Antibody Fv mutants against proteinase inhibitor I13

The surface this antibody covers on proteinase inhibitor I13, a flowering-plant protein, consists of a strand running into an exposed loop, together with a neighbouring strand and turn.

Target sequence: MADQCEGKDSWPELLGAQGTVAKETIESENSLVKAEIVLEGTIVPINIRRQCDRVRVWVDTDGIVTRVPTIG

Starting Fv: VH: QVQLVQSGAEVKKPGSSVKVSCKASGGNFSNSQNHWVRQAPGQGLEYLGYIVPRYDYANYNEKFKGRVTITADKSTSTAYMELSSLRSEDTAVYYCARYEGSKREPGESYWGQGTMVTVSS VL: DVVMTQSPLSLPVTLGQPASISCRSSQSLLDDIGDIQLYWFQQRPGQSPRRLIYKVSNLDSGVPDRFSGSGSGTDFTLKISRVEAEDVGVYYCMQLTGMPFTFGQGTKLEIK

Every structure and binding outcome here comes from computation, not experiment. Residues are numbered sequentially along each chain, not by an antibody scheme. Each mutant is made from the current lead, initially the starting Fv, and only improvements are carried forward.

Problem: Does heavy-chain Y55F bring about stronger binding than that of the starting Fv?

Solution: No, predicted binding weakens sharply. Heavy-chain Tyr55, in CDR-H2, rests against target Ile37 and Val59, whereas the mutant cannot be placed reliably on the target. Phenylalanine lacks only the hydroxyl, so that group seems to matter, although the contacts do not show why.

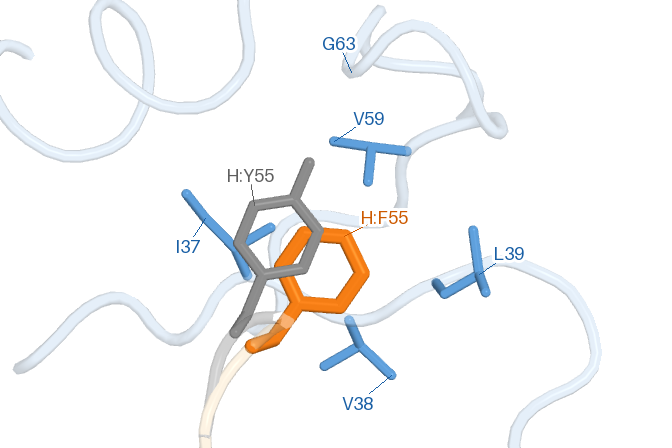
Heavy-chain Y55F, with the old side chain gray, the new one orange, and target Ile37, Val38, Leu39, Val59 and Gly63 blue. The close-ups each come from a single predicted structure, whose polar contacts are dashed; the description keeps to bonds found in a majority of the models.

Problem: Would ordering light-chain I33D give me a better binder than I have now?

Solution: Yes, a better binder is predicted, and it becomes the current lead. Neither isoleucine nor aspartate at this CDR-L1 position keeps a steady hold on the target, so direct contacts do not explain the gain.

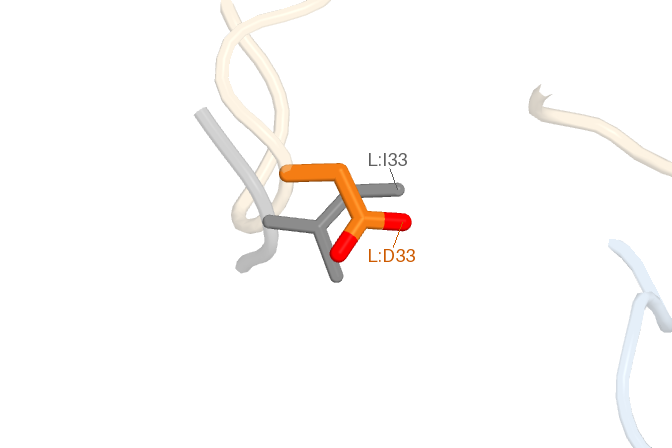
Light-chain I33D, with no target residue near enough to draw.

Problem: What happens to binding when the binder carries heavy-chain K103L and light-chain T97V?

Solution: Binding is expected to deteriorate greatly, and no dependable complex emerges. In the current lead, heavy-chain Lys103 makes a backbone-to-backbone hydrogen bond with target Gly41 and touches target Ile43. Light-chain Thr97 bonds likewise to target Ile46 and lies against it. Both mutations remove polar groups, but this mutant cannot apportion the blame.

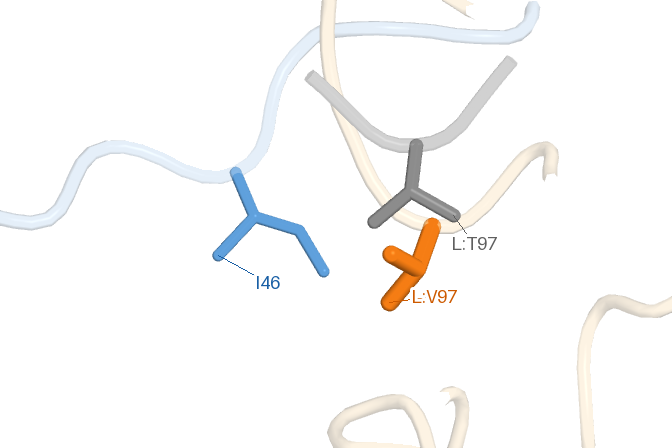
Light-chain T97V beside target Ile46.

Problem: I only have budget for mutants that improve binding. Does heavy-chain N31D with heavy-chain R54Q qualify?

Solution: It doesn't; predicted binding goes down. Heavy-chain Asp31 touches target Leu39 just as asparagine does, but heavy-chain Gln54 loses the arginine's hydrogen bond to the backbone of target Thr61. That loss is a plausible cause, though the pair also makes the binder more negative near an acidic part of the target.

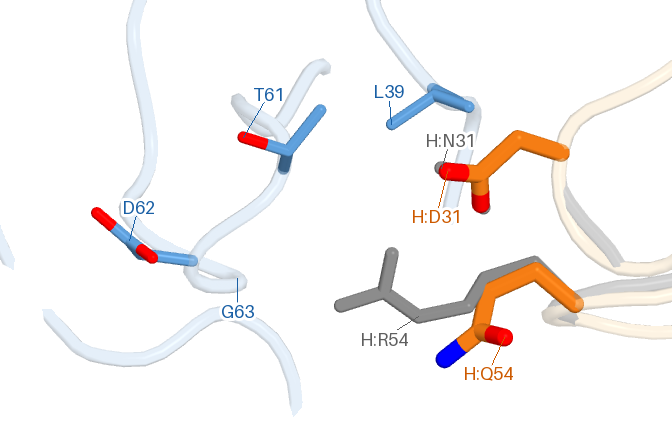
Heavy-chain N31D and R54Q with target Leu39, Thr61, Asp62 and Gly63.

Problem: Does heavy-chain K103Q strengthen or weaken the complex?

Solution: It weakens the modelled complex. Glutamine keeps the backbone bond to target Gly41 and the contact with target Ile43, and heavy-chain Gln33 even gains contacts with both. The contacts therefore leave the decline unexplained; losing a positive charge near acidic target residues is one possibility.

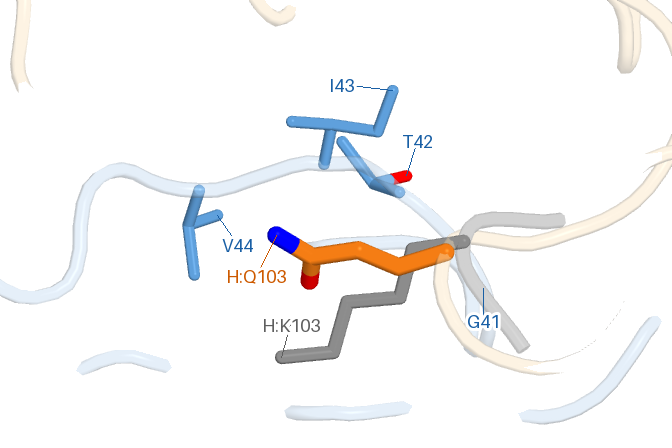
Heavy-chain K103Q with target Gly41, Thr42, Ile43 and Val44.

Problem: Could you say whether heavy-chain S102Y is a favourable change for binding?

Solution: Yes, it is predicted to be favourable, and this mutant becomes the current lead. Serine at this CDR-H3 position touches target Gly41, while the larger tyrosine reaches target Glu40, Asp60 and Thr61. Elsewhere, light-chain Asp33 forms a salt bridge with target Arg67, heavy-chain Gln33 bonds to the backbone of target Gly41, and heavy-chain Lys103 loses its contacts. The gain may owe as much to this rearrangement as to the ring.

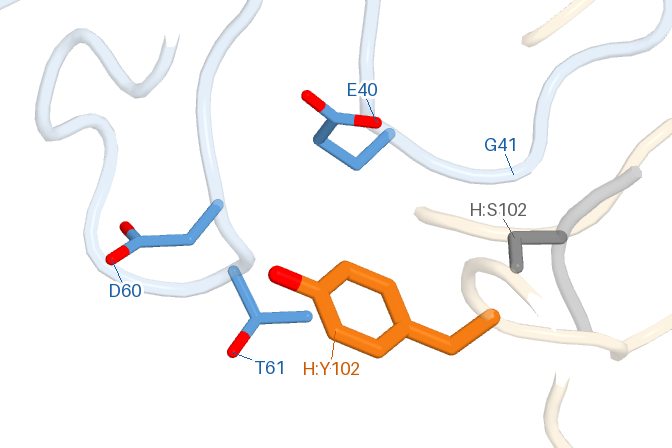
Heavy-chain S102Y, the old binder overlaid on the new pose, with target Glu40, Gly41, Asp60 and Thr61.

Problem: Does heavy-chain Y55F bring about stronger binding when made in this new lead?

Solution: No, computed binding again weakens sharply. Tyrosine still sits against target Ile37 and Val59, and phenylalanine again leaves the complex uncertain. The apparent need for the hydroxyl thus holds in two backgrounds.

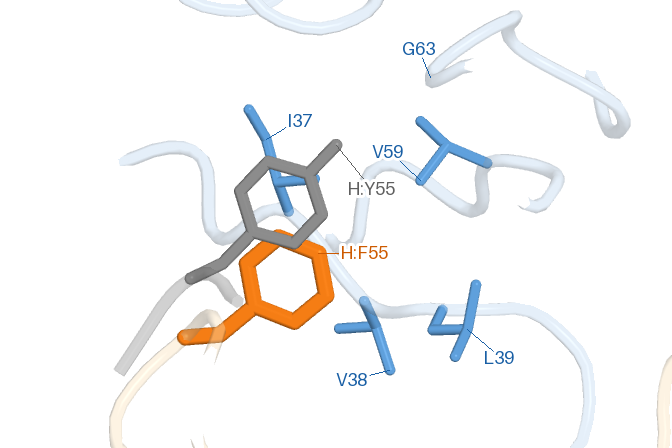
Heavy-chain Y55F with target Ile37, Val59 and their neighbours.

Problem: Would ordering light-chain L96W give me a better binder?

Solution: No, a far worse binder is predicted. Light-chain Leu96, in CDR-L3, nestles against target Ile43, a match of two aliphatic side chains. With tryptophan no convincing binding arrangement appears, perhaps because its double ring is too bulky for the space.

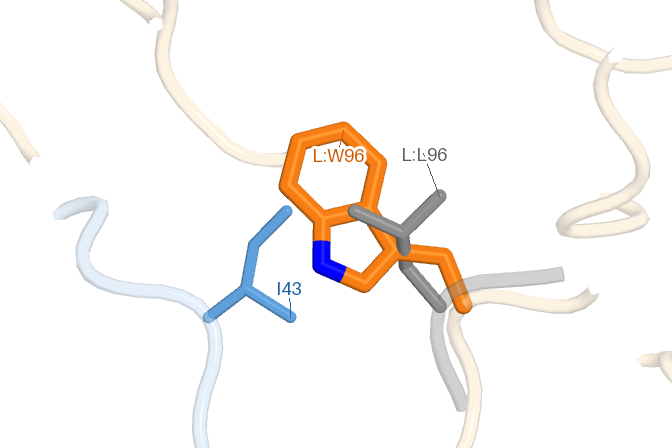
Light-chain L96W beside target Ile43.

Problem: What happens to binding when the binder carries heavy-chain Y102I?

Solution: Predicted binding stays about level, so the current lead keeps tyrosine. Isoleucine retains the contact with target Thr61 but gives up target Glu40 and Asp60, which suggests that those two contacts contribute little.

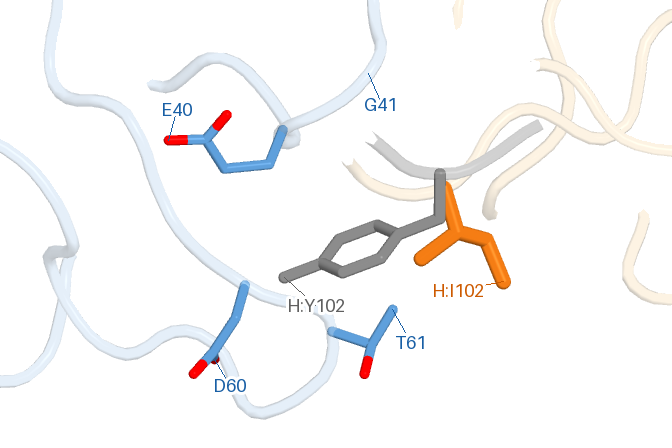
Heavy-chain Y102I with target Glu40, Gly41, Asp60 and Thr61.

Problem: My budget covers only improvements. Does light-chain D32F qualify?

Solution: It doesn't; modelled binding drops steeply. Light-chain Asp32 only grazes target Ile46 and Asn47, yet the mutant has no trustworthy placement. Such light contact hardly explains the loss, though a large hydrophobic ring may fit poorly where CDR-L1 has a small charged group.

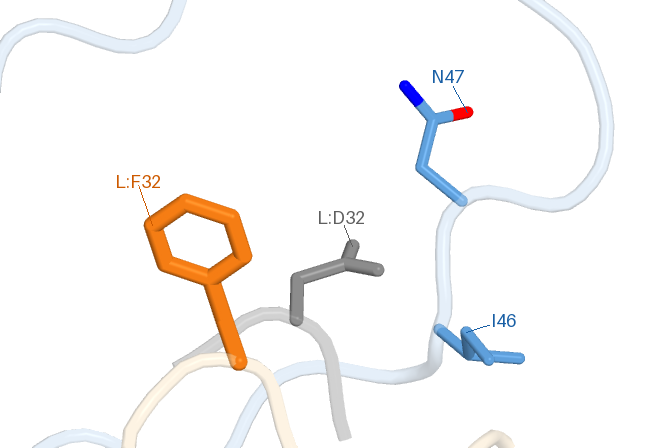
Light-chain D32F, the mutant overlaid on the earlier pose, with target Ile46 and Asn47.

Problem: Does heavy-chain Y57T strengthen or weaken the complex?

Solution: It is predicted to weaken it greatly. Heavy-chain Tyr57 spreads across target Glu36, Val38, Thr42 and Val44 and hydrogen-bonds to target Arg56. Threonine yields no reliable complex, presumably because it is too short to cover this patch, despite also carrying a hydroxyl.

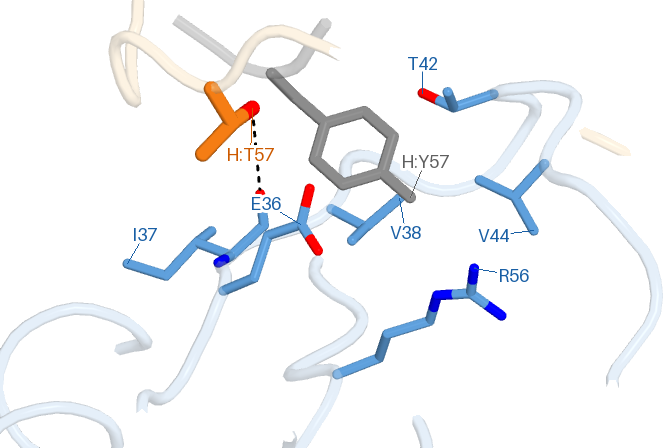
Heavy-chain Y57T with target Glu36, Ile37, Val38, Thr42, Val44 and Arg56.

Problem: Could you say whether heavy-chain A58I with heavy-chain G101I is favourable?

Solution: Yes, the pair is computed to be favourable and joins the current lead. Heavy-chain Gly101 merely brushes target Gly41, whereas isoleucine lies against target Leu39, Gly41 and Thr42. Heavy-chain position 58 makes no lasting contact either way. New hydrophobic packing is a plausible reason, but neither mutation is tested alone. Nearby, heavy-chain Gln33 trades its bond to target Gly41 for contact with target Ile43, while heavy-chain Tyr50 and Tyr102 ease away from target Thr42 and Asp60, respectively.

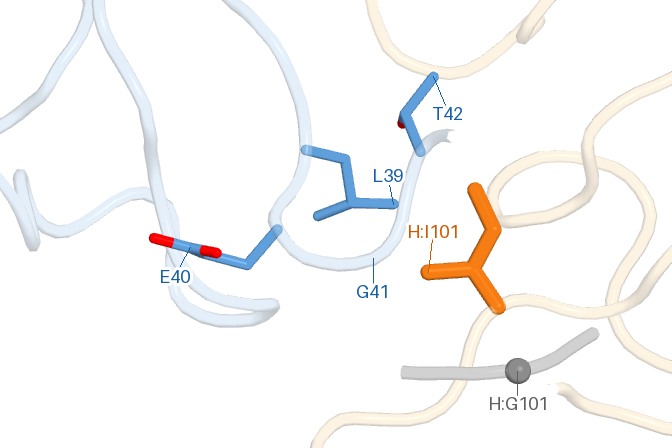
Heavy-chain G101I with target Leu39, Glu40, Gly41 and Thr42.

Problem: Does heavy-chain Y50W bring about stronger binding than that of the current lead?

Solution: No, predicted binding weakens severely. Heavy-chain Tyr50 skims the target loop from Thr42 to Pro45, while tryptophan finds no stable contact. The binder shifts, breaking the bond from heavy-chain Tyr57 to target Arg56 and parting heavy-chain Tyr99 from target Ile43. The larger ring probably cannot fit without displacing its neighbours.

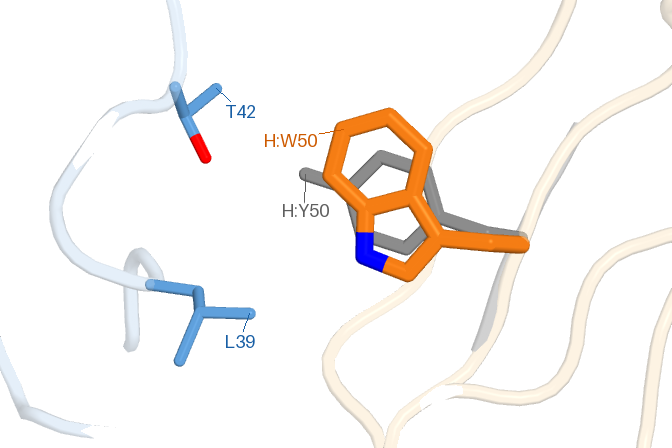
Heavy-chain Y50W, the old binder overlaid on the new pose, with target Leu39 and Thr42.

Problem: Would ordering heavy-chain Y102S give me a better binder?

Solution: No, a roughly equivalent binder is expected, and tyrosine stays. In the current lead the ring only brushes target Gly41, and serine makes no steady contact. Tyrosine's earlier advantage seems to have faded with the two heavy-chain isoleucines in place: a mutation's value can depend on its background.

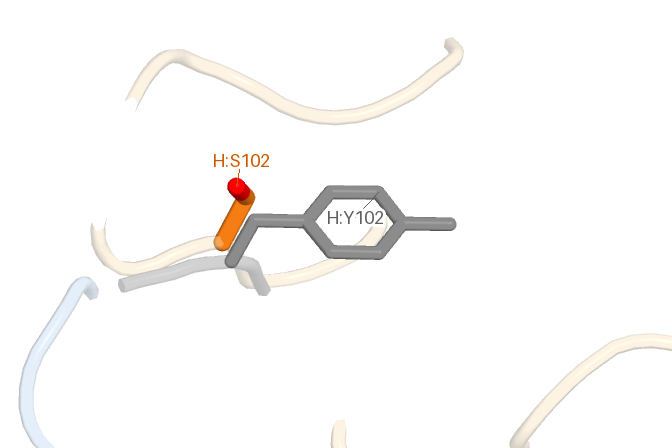
Heavy-chain Y102S, with no target residue near enough to draw.

Problem: What happens to binding when the binder carries heavy-chain Y55I?

Solution: Predicted binding deteriorates greatly. The tyrosine's packing against target Ile37 and Val59 gives way to an ill-defined complex. Since neither isoleucine nor phenylalanine substitutes, hydrophobicity alone appears insufficient here.

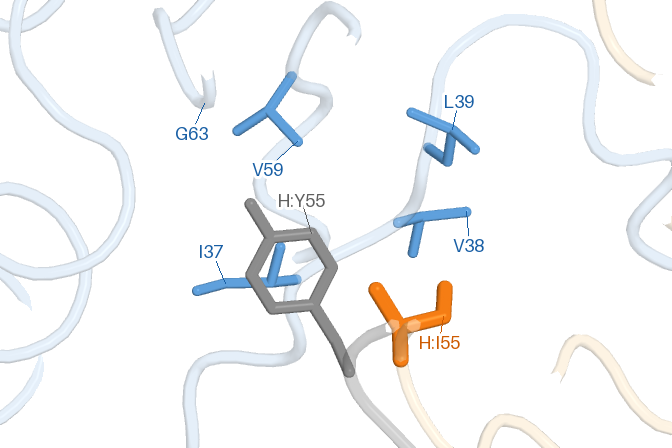
Heavy-chain Y55I with target Ile37, Val59 and their neighbours.

Problem: If I can pay only for improved binding, does heavy-chain R54Q qualify on its own?

Solution: It doesn't; computed binding falls a long way. The hydrogen bond to the backbone of target Thr61 disappears again, and heavy-chain Tyr99 loses touch with target Ile43. Glutamine can donate hydrogen bonds, but probably lacks the reach or charge that arginine supplies.

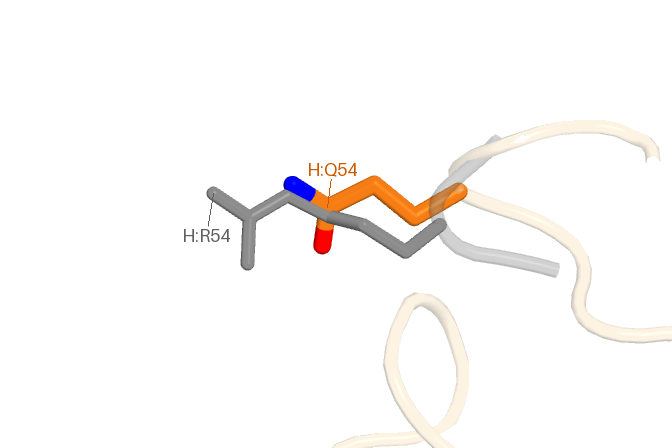
Heavy-chain R54Q, the old binder overlaid on the new pose, with no target residue near enough to draw.

Problem: Does light-chain T97V alone strengthen or weaken the complex?

Solution: It is predicted to do neither, so threonine stays. The similarly shaped valine preserves both the packing and the backbone hydrogen bond with target Ile46, neither of which needs a hydroxyl. This points to heavy-chain K103L as the likelier culprit in the earlier pair, although the background has since changed.

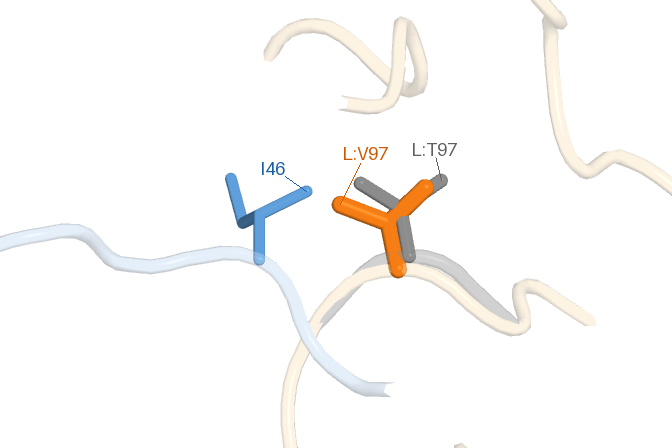
Light-chain T97V next to target Ile46.

Problem: Could you say whether heavy-chain Y57K is a favourable change?

Solution: No, it is predicted to be unfavourable. Lysine touches target Glu36 and forms a salt bridge with it, but abandons target Val38, Thr42 and Val44. It also puts a positive charge beside target Arg56, where tyrosine offers a hydrogen bond. The salt bridge apparently cannot repay these costs.

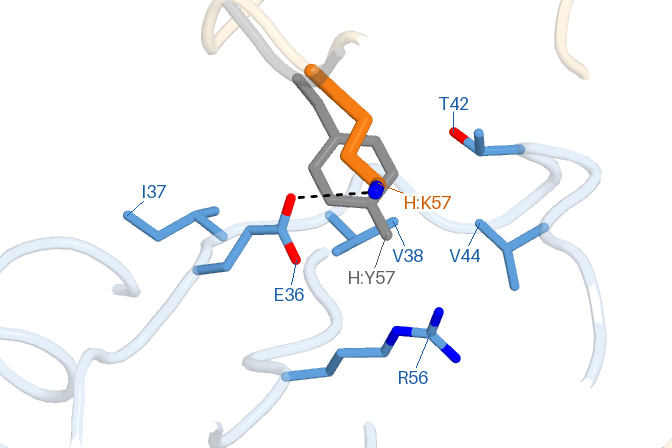
Heavy-chain Y57K with target Glu36, Ile37, Val38, Thr42, Val44 and Arg56.

The best design overall carries light-chain I33D and heavy-chain A58I, G101I and S102Y. Its predicted binding is far better than that of the starting Fv, and its interface is modelled with moderate confidence.

Final Fv: VH: QVQLVQSGAEVKKPGSSVKVSCKASGGNFSNSQNHWVRQAPGQGLEYLGYIVPRYDYINYNEKFKGRVTITADKSTSTAYMELSSLRSEDTAVYYCARYEIYKREPGESYWGQGTMVTVSS VL: DVVMTQSPLSLPVTLGQPASISCRSSQSLLDDDGDIQLYWFQQRPGQSPRRLIYKVSNLDSGVPDRFSGSGSGTDFTLKISRVEAEDVGVYYCMQLTGMPFTFGQGTKLEIK

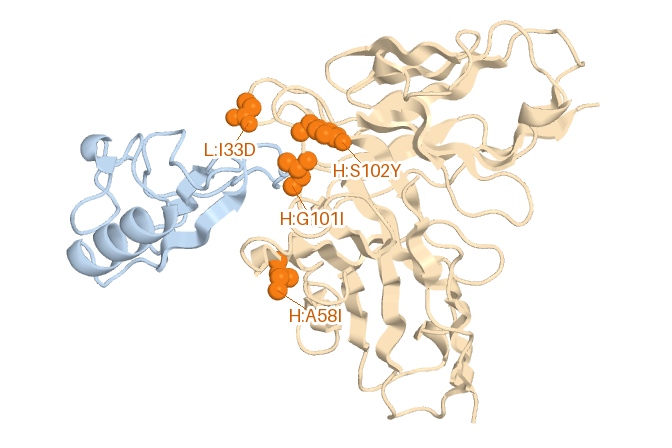
The whole final complex, with the target pale blue, the binder pale orange and side chains that differ from the start as orange spheres.

On the target's strands and adjoining turn, the predictions favour three heavy-chain anchors: Arg54 bonding to the backbone of target Thr61, Tyr55 with its hydroxyl intact against target Ile37 and Val59, and Tyr57 spanning the patch around target Val38 while bonding to target Arg56.

Along the target's loop, they favour snug, largely hydrophobic packing with hydrogen bonds to the backbone. Heavy-chain Gln33 and Tyr99 and light-chain Leu96 surround target Ile43, light-chain Met99 and Phe101 meet target Pro45, and threonine or valine at light-chain position 97 pairs with target Ile46. Heavy-chain Ile101, favoured together with heavy-chain Ile58, covers target Leu39, Gly41 and Thr42. At the edge, light-chain Asp33 complements target Arg67, while heavy-chain position 102 accepts tyrosine or serine in the final background.

The predictions disfavour larger rings at heavy-chain position 50 and light-chain positions 32 and 96, every tested replacement of the three anchors, and, at least in an early lead, the loss of heavy-chain Lys103.